The binder covers a largely helical surface of a DUF3572 domain-containing protein from a Hyphomicrobiales bacterium. Alanines, phenylalanines and other nonpolar residues make up most of this patch, alongside a few serines and a glutamate. The binder is a 119-residue nanobody (VHH), and both chains are numbered sequentially, without an antibody numbering scheme. All structures and binding effects here are computed predictions, not laboratory measurements.

Target sequence: MKVVNRLKVPRTKSGLNFQEAETVGAAGFSFLASEPEYFSRFASITGIDLSDVAETAGTREFLGGVLEYLMNDESLLLSFCQNNNFQPASVRSAQLILSGNNSEH

Starting binder: QVQLVESGGGLVQPGGSLRLSCAASGSFDLPLNMGWYRQAPGEQRESVASMDFTRFPNYADSVKGRFTISRDNAKNTVALQMNSLKPEDTAVYYCHATVIGRDIVEKYWGQGTQVTVSS

Predicted structure:
């Protein structure tokens, strides 16, 4: 199958908790913050004001936005997953938990 | 601009320990990420460890469990505790920082400090 499996999320009812999801989100932020090009593009595409980063980067909403951004850029997502030994499905589960959409996923 | 000042390199026997330190100074809004790269003779510079301002750490696989990065946000300093050193850790270690300045994100480098692991 050529279709990337990002559209299907495994069941996570007993898998990830909020703390684990926050850890994945924090890893995503750290990955984007590691290089100016990564972070500048993230900020530009998502509309984040650079002056607000220090106040917002620890919030669940911000970390959920980080993972959503990564989920929408396949090449970047795969690099992140490889560097951190994550499965793309786990990143989607964490994103849904951080955004408050964890009913099925 | 921003200056990174490194300290703590030297010569140590295999199995020994060293602690590197780096301080950022100058005009900036936020050091997003600070950490260490290393470069051995004839090799490309590689990431060793980093820590963002929320104190989330990242490590190269080759140093996990042996190296520990820590960060003091009030002083804008980062330190690398290197334990169980091996000859393959011999390199020039460079502090780096990804910094939010006014409306742009930039990366800065220190001068480098030599670490030599030899019997």

In the binder's CDR1, L30 meets target V53 and A54, L32 meets target F29 and F39, and N33 rests on target A33. In CDR2, D52, F53 and T54 gather around target F29, while F56 covers target A26 and A27. CDR3 places T98, V105 and K107 around target P36, and I100 against target L50 and V53.

Each round mutates the template, meaning the best binder so far, and is compared with it. The starting design is the first template.

## Round 1: L30I, F53T, E106I

If we introduce L30I, F53T and E106I, predicted binding becomes far looser. Binder F53 lies against target F29, V53, A54 and A57, whereas threonine only grazes F29 and A57. Binder I30 loses target V53, and position 106 stays peripheral. The nanobody shifts, breaking the hydrogen bonds from its T98 to the target backbone. Removing the aromatic ring is a plausible cause, though not an isolated one.

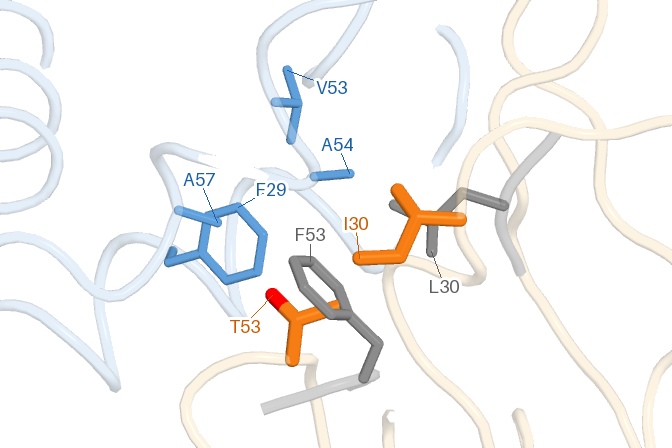
F53T and L30I near target F29, V53, A54 and A57, with old side chains gray, new ones orange and target residues blue. Here and below, any dashes link polar atoms that lie close in one sampled model; some don't hold up in repeat predictions, and the text doesn't count them.

## Round 2: F56M

With F56M, binding is expected to decrease sharply relative to the template. The original ring covers target A26 and A27, and with methionine the nanobody has no reliable placement. Small alanines offer a shallow surface that may suit a flat ring better than a flexible chain.

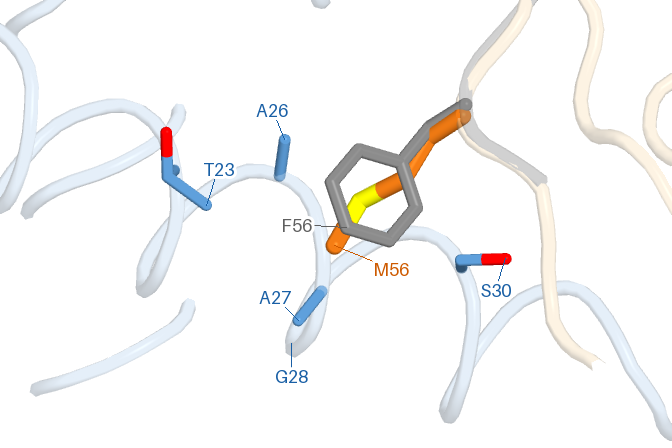
F56M overlaid on the template's pose, beside target A26, A27 and S30.

## Round 3: L32F, N33M, K107H

The predicted affinity of the L32F, N33M, K107H variant sinks far below the template's. The original residues touch target F29, F39, A33 and P36, and binder K107 forms a salt bridge with target E35. No dependable complex emerges. Added bulk in CDR1 could crowd the interface, but the three effects cannot be separated.

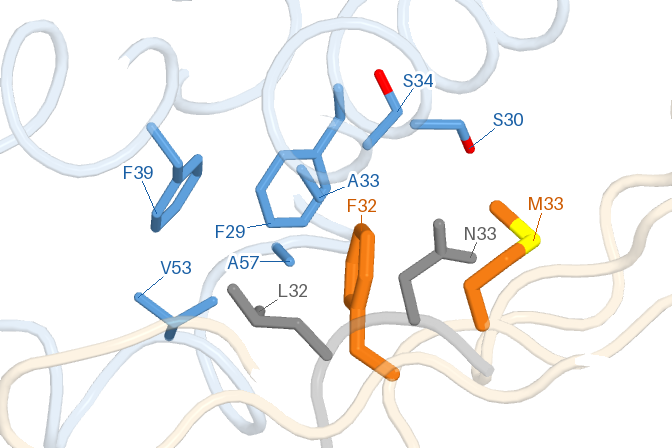
L32F and N33M among target F29, S30, A33 and F39.

## Round 4: T98D

The binder is modified through T98D, and its computed affinity falls steeply. Binder T98 sits against target P36 and hydrogen-bonds to the backbone of target A33 and S34. The variant's position is uncertain, perhaps because a negative charge is costly to bury near backbone carbonyls.

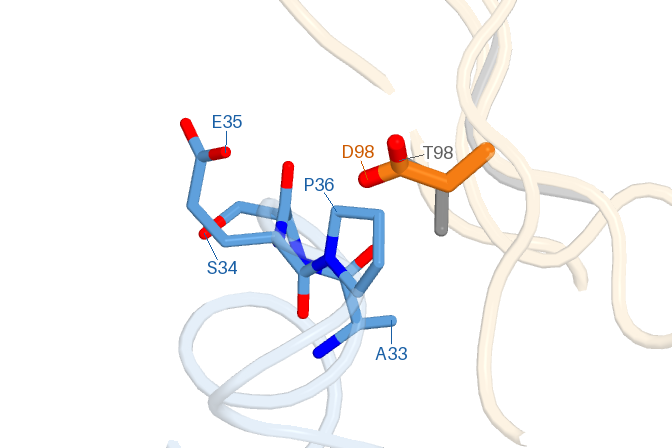
T98D overlaid on the template's pose, beside target A33, S34, E35 and P36.

## Round 5: I104R

Under I104R, modelled binding holds about steady. Isoleucine and arginine both merely brush target L50, which suggests a rim position where a charge can stay in water. A hydrogen bond appears between binder D52 and target S30 without a clear benefit, and the template is unchanged.

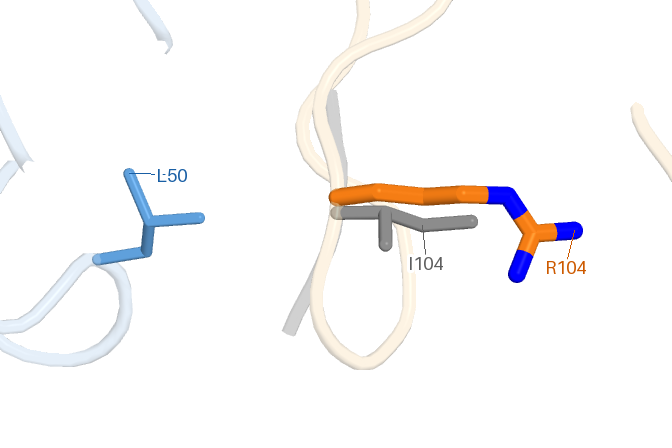
I104R beside target L50.

## Round 6: L32D, T54S, I100D

The mutations are L32D, T54S and I100D, and predicted affinity is much worse. Binder L32 and I100 normally cover target F29, F39, L50 and V53, with T54 also touching target F29. The variant finds no convincing fit, plausibly because two carboxylates now face hydrocarbon surfaces that cannot replace the water around them.

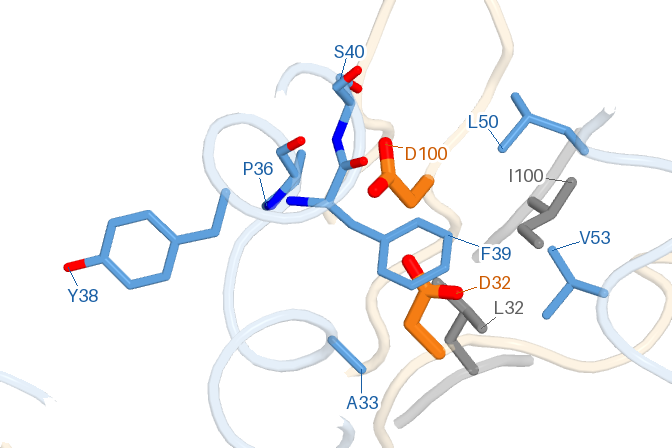
I100D and L32D overlaid on the template's pose, near target A33, F39, L50 and V53.

## Round 7: T98S

If we introduce T98S, the model gives far looser binding. Serine keeps a hydroxyl that could bond to the backbone of target A33 and S34, yet the complex is no longer well defined. Threonine's methyl group and branched shape, next to target P36, therefore seem to matter.

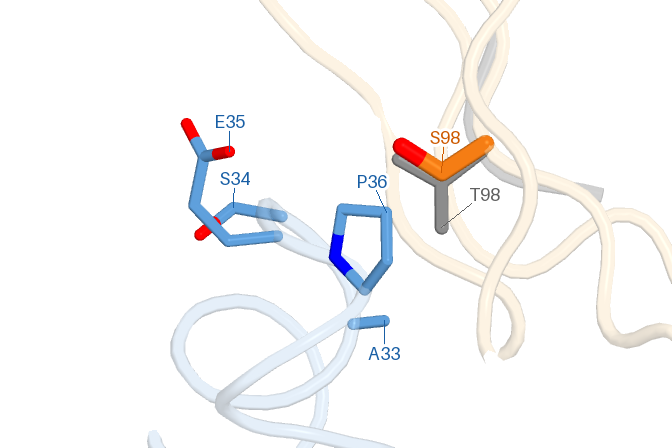
T98S overlaid on the template's pose, beside target A33, S34 and P36.

## Round 8: N33F, T98V, V105Y

Once N33F, T98V and V105Y are combined, binding is expected to decrease greatly. The template's compact side chains fit against target A33, S34, P36 and L50, while the variant cannot be placed reliably. Two new rings may be too bulky, and a hydroxyl is also gone; this round cannot apportion the loss.

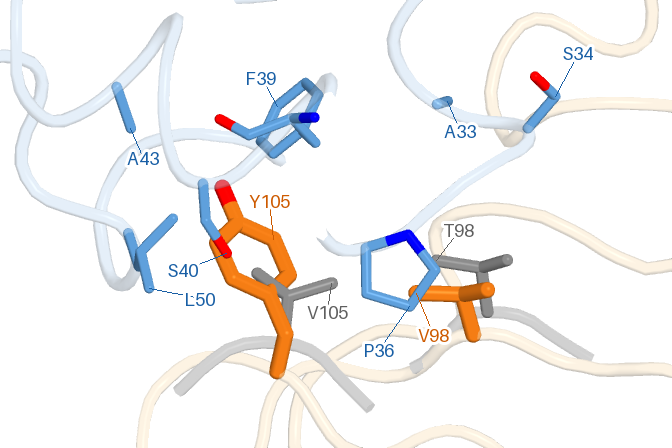
V105Y and T98V overlaid on the template's pose, near target S34, P36, F39 and L50.

## Round 9: F56D

The F56D variant's predicted affinity drops far below the template's. Contact with target A26 and A27 disappears, the aspartate finds no lasting partner, and the nanobody moves. The alanine methyl groups presumably offer little to a short, charged side chain.

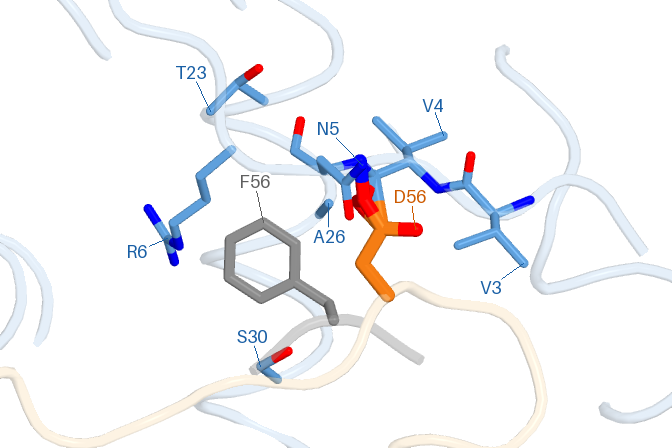
F56D with target V3 to R6, T23, A26 and S30.

## Round 10: N33A, F53L, V105E

The binder receives N33A, F53L and V105E, and its computed affinity falls heavily. The mutations shorten the side chain on target A33, remove the ring beside target F29 and put a charge by target P36 and L50. Any of these could explain why no trustworthy arrangement results.

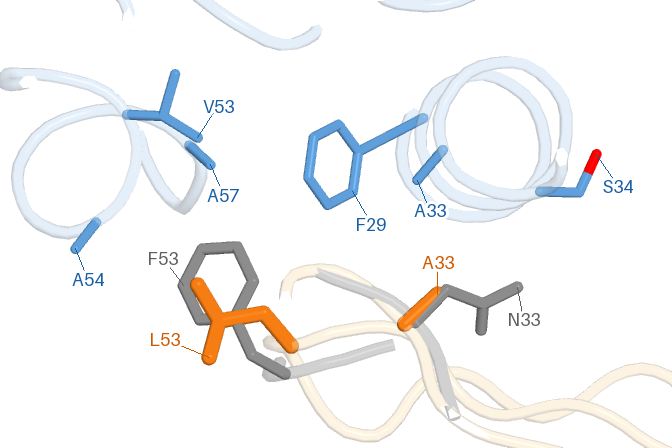
F53L and N33A overlaid on the template's pose, near target F29, A33, V53 and A54.

## Round 11: L32V

With L32V, modelled binding deteriorates severely. Leucine reaches target F29 and F39, whereas the valine variant has no well-defined position on the target. Valine is also nonpolar but one carbon shorter, so reach appears to count here.

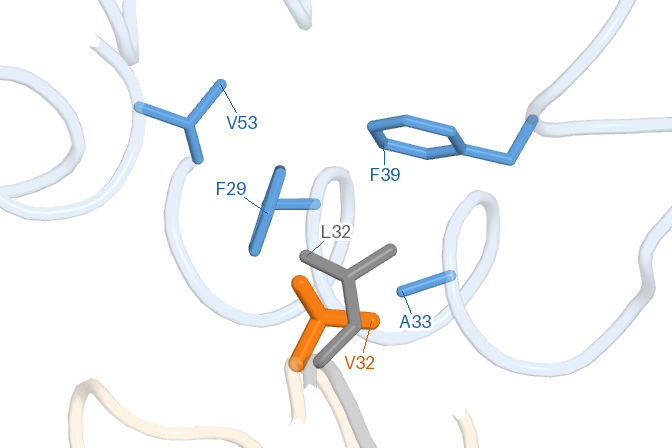
L32V among target F29, A33, F39 and V53.

## Round 12: F53D

The mutation is F53D, and predicted affinity is far worse. The phenyl ring occupies a nonpolar patch formed by target F29, V53, A54 and A57. Aspartate yields no credible complex, probably because it both removes the ring and brings a charge to that patch.

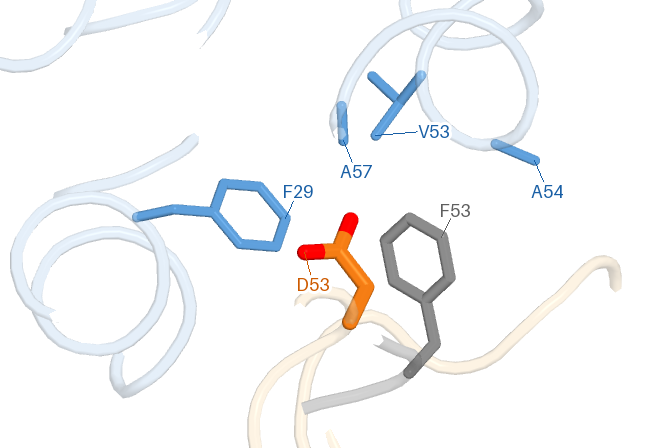
F53D overlaid on the template's pose, beside target F29, V53, A54 and A57.

## Round 13: T54L

If we introduce T54L, predicted binding becomes tighter. Threonine touches only target F29, while leucine keeps that contact and extends to target A57 and G58. The longer hydrocarbon side chain likely buries more surface over these small residues. T54L is carried into the template.

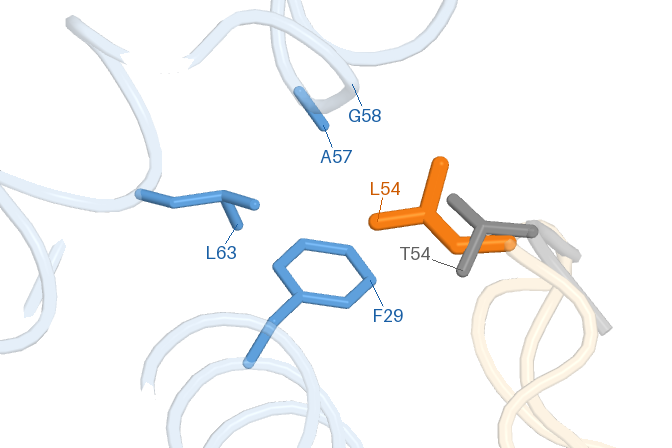
T54L beside target F29, A57, G58 and L63.

## Round 14: D52N, I100F, V105A

Once D52N, I100F and V105A are made, binding is expected to decrease steeply from the new template. Binder D52 normally meets target F29 and S30, and binder I100 and V105 share target L50. Charge and size change together and the resulting placement is unreliable, so the cause remains open.

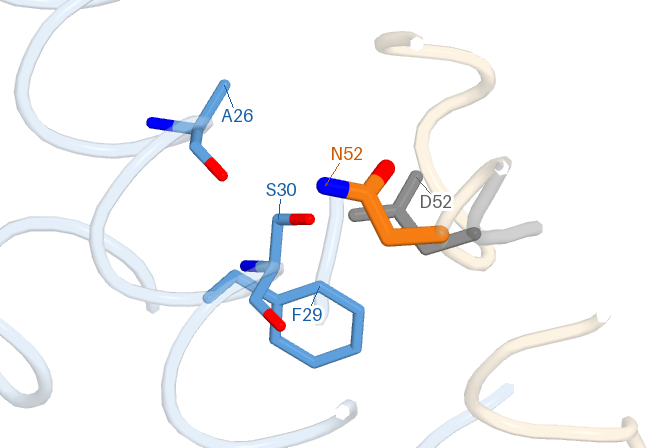
D52N overlaid on the template's pose, beside target A26, F29 and S30.

## Round 15: T98V, G101S, I104R

The predicted affinity of the T98V, G101S, I104R variant rises above the template's. Binder V98 gives up threonine's hydrogen bonds and nestles against target E35 and P36. Binder V105 gains target F39, while K107 loses a hydrogen bond to the target S34 backbone. Position 101 still makes no lasting contact, and 104 still skims target L50.

Valine preserves the branched shape that serine and aspartate lack, making it a plausible contributor, although no variant tests it alone. Its presence here also suggests that the loss in round 8 involves the added rings. All three mutations join the template.

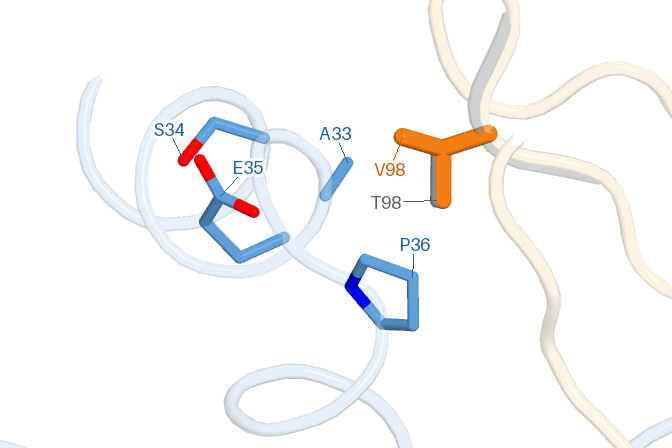
T98V beside target A33, S34, E35 and P36.

## Round 16: F53Y

The binder is modified through F53Y, and its computed affinity holds roughly steady. Tyrosine stays on target A54 and hydrogen-bonds to its backbone, but gives up packing against target F29, V53 and A57. The gain and losses may offset each other. The template keeps F53.

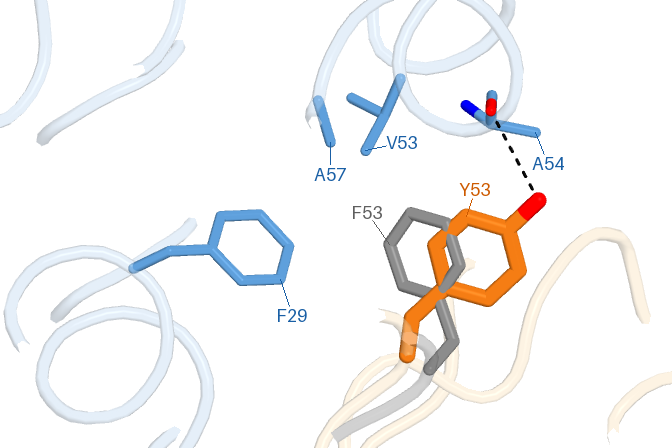
F53Y beside target F29, V53, A54 and A57.

## Round 17: L30V, F56Y, R104D

Under L30V, F56Y and R104D, modelled binding deteriorates. Binder Y56 retains the template's contacts with target A26, A27 and S30, and D104 remains marginal. Binder V30, however, loses target V53, and binder F53 comes away from target F29, V53 and A57. Shortening L30 may loosen this cluster, though the other mutations could contribute.

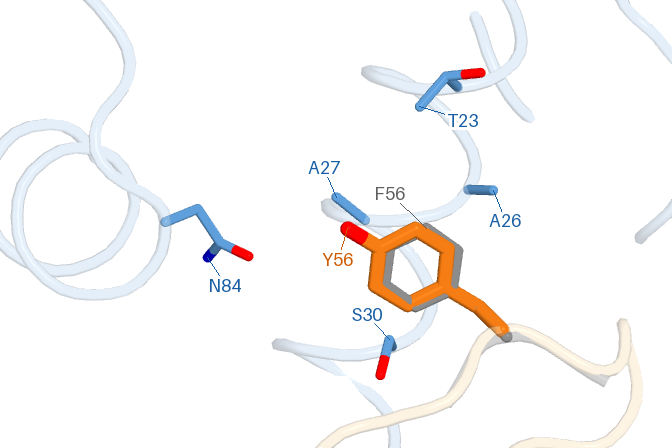
F56Y beside target T23, A26, A27, S30 and N84.

## Round 18: L32I, F56H, K107L

The mutations are L32I, F56H and K107L, and predicted affinity is about maintained. Binder I32 keeps target F39 and adds target A33, and the H56 ring covers the same residues as phenylalanine. Binder L107 stays on target P36 but cannot form the salt bridge to target E35. Elsewhere, binder D52 gains a hydrogen bond to target S30, and binder F53 loses target F29 and V53. These effects may cancel, and the template stays as it is.

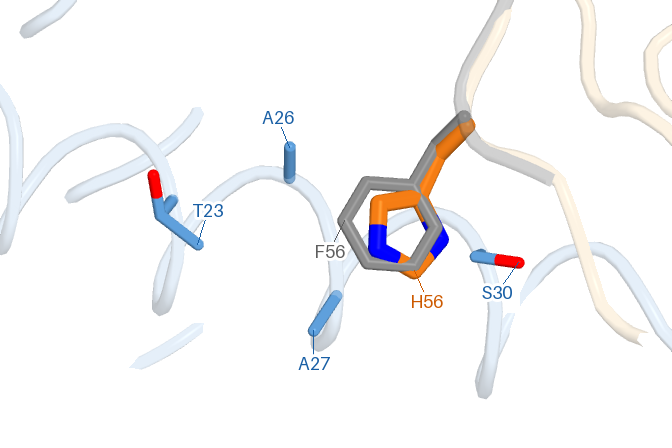
F56H beside target T23, A26, A27 and S30.

## Round 19: D52H

If we introduce D52H, predicted binding is far looser. Aspartate fits against target F29 and S30, whereas histidine leaves the complex poorly defined. The larger ring may crowd the helix, or the lost charge may matter; the contacts do not settle which.

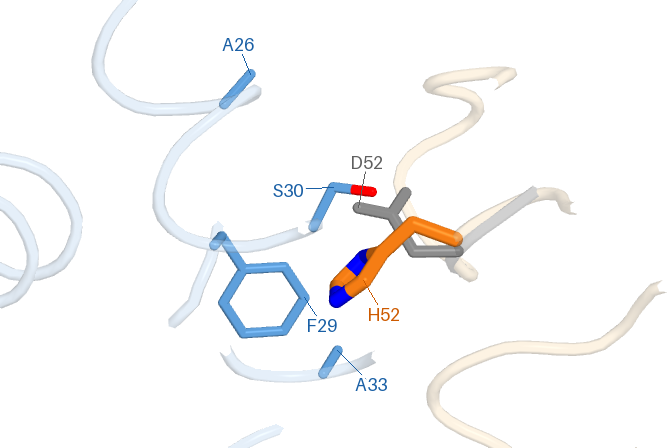
D52H overlaid on the template's pose, beside target A26, F29, S30 and A33.

## The resulting design

The best design overall is the round 15 variant, which carries T54L, T98V, G101S and I104R. It is predicted to bind better than the starting design, with a confidently modelled interface.

Final binder: QVQLVESGGGLVQPGGSLRLSCAASGSFDLPLNMGWYRQAPGEQRESVASMDFLRFPNYADSVKGRFTISRDNAKNTVALQMNSLKPEDTAVYYCHAVVISRDRVEKYWGQGTQVTVSS

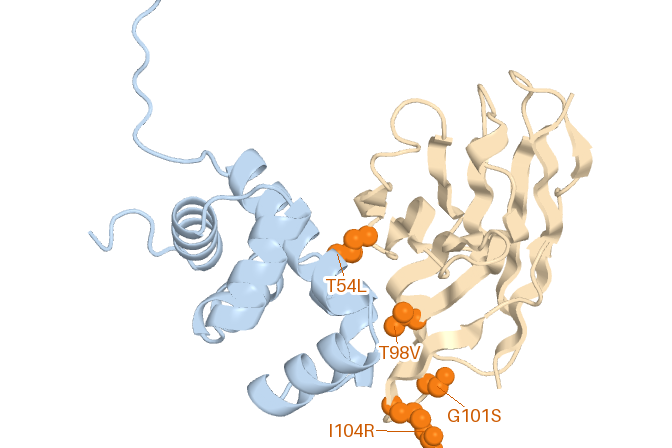
The whole final complex, with the target pale blue, the binder pale orange and the side chains changed by T54L, T98V, G101S and I104R as orange spheres.

The predictions favor a binder that covers this helical surface with closely sized, mostly nonpolar side chains. In CDR2, that means an aromatic ring at 53 by target A54, leucine at 54 reaching from target F29 to A57 and G58, and a ring at 56 over target A26 and A27. Phenylalanine serves at both ring positions, with tyrosine tolerated at 53 and histidine, in one combination, at 56. Binder D52 is best retained, and binder N58 adds a hydrogen bond to target S30.

In CDR1, the predictions favor side chains with the reach of leucine at 30 and 32, facing target V53 and F39, with binder N33 left on target A33. In CDR3, they favor a small branched residue, valine or threonine, at 98 beside target P36, with binder I100 and V105 covering target L50. Shape at 98 appears more important than hydrogen bonding. The salt bridge from binder K107 to target E35 can be lost in at least one combination, and peripheral position 104 accepts arginine.

The changes to avoid, as modelled, are aspartate at binder positions 53, 56 or 98, shortening to valine at 32 or serine at 98, methionine in place of the ring at 56, and histidine at 52.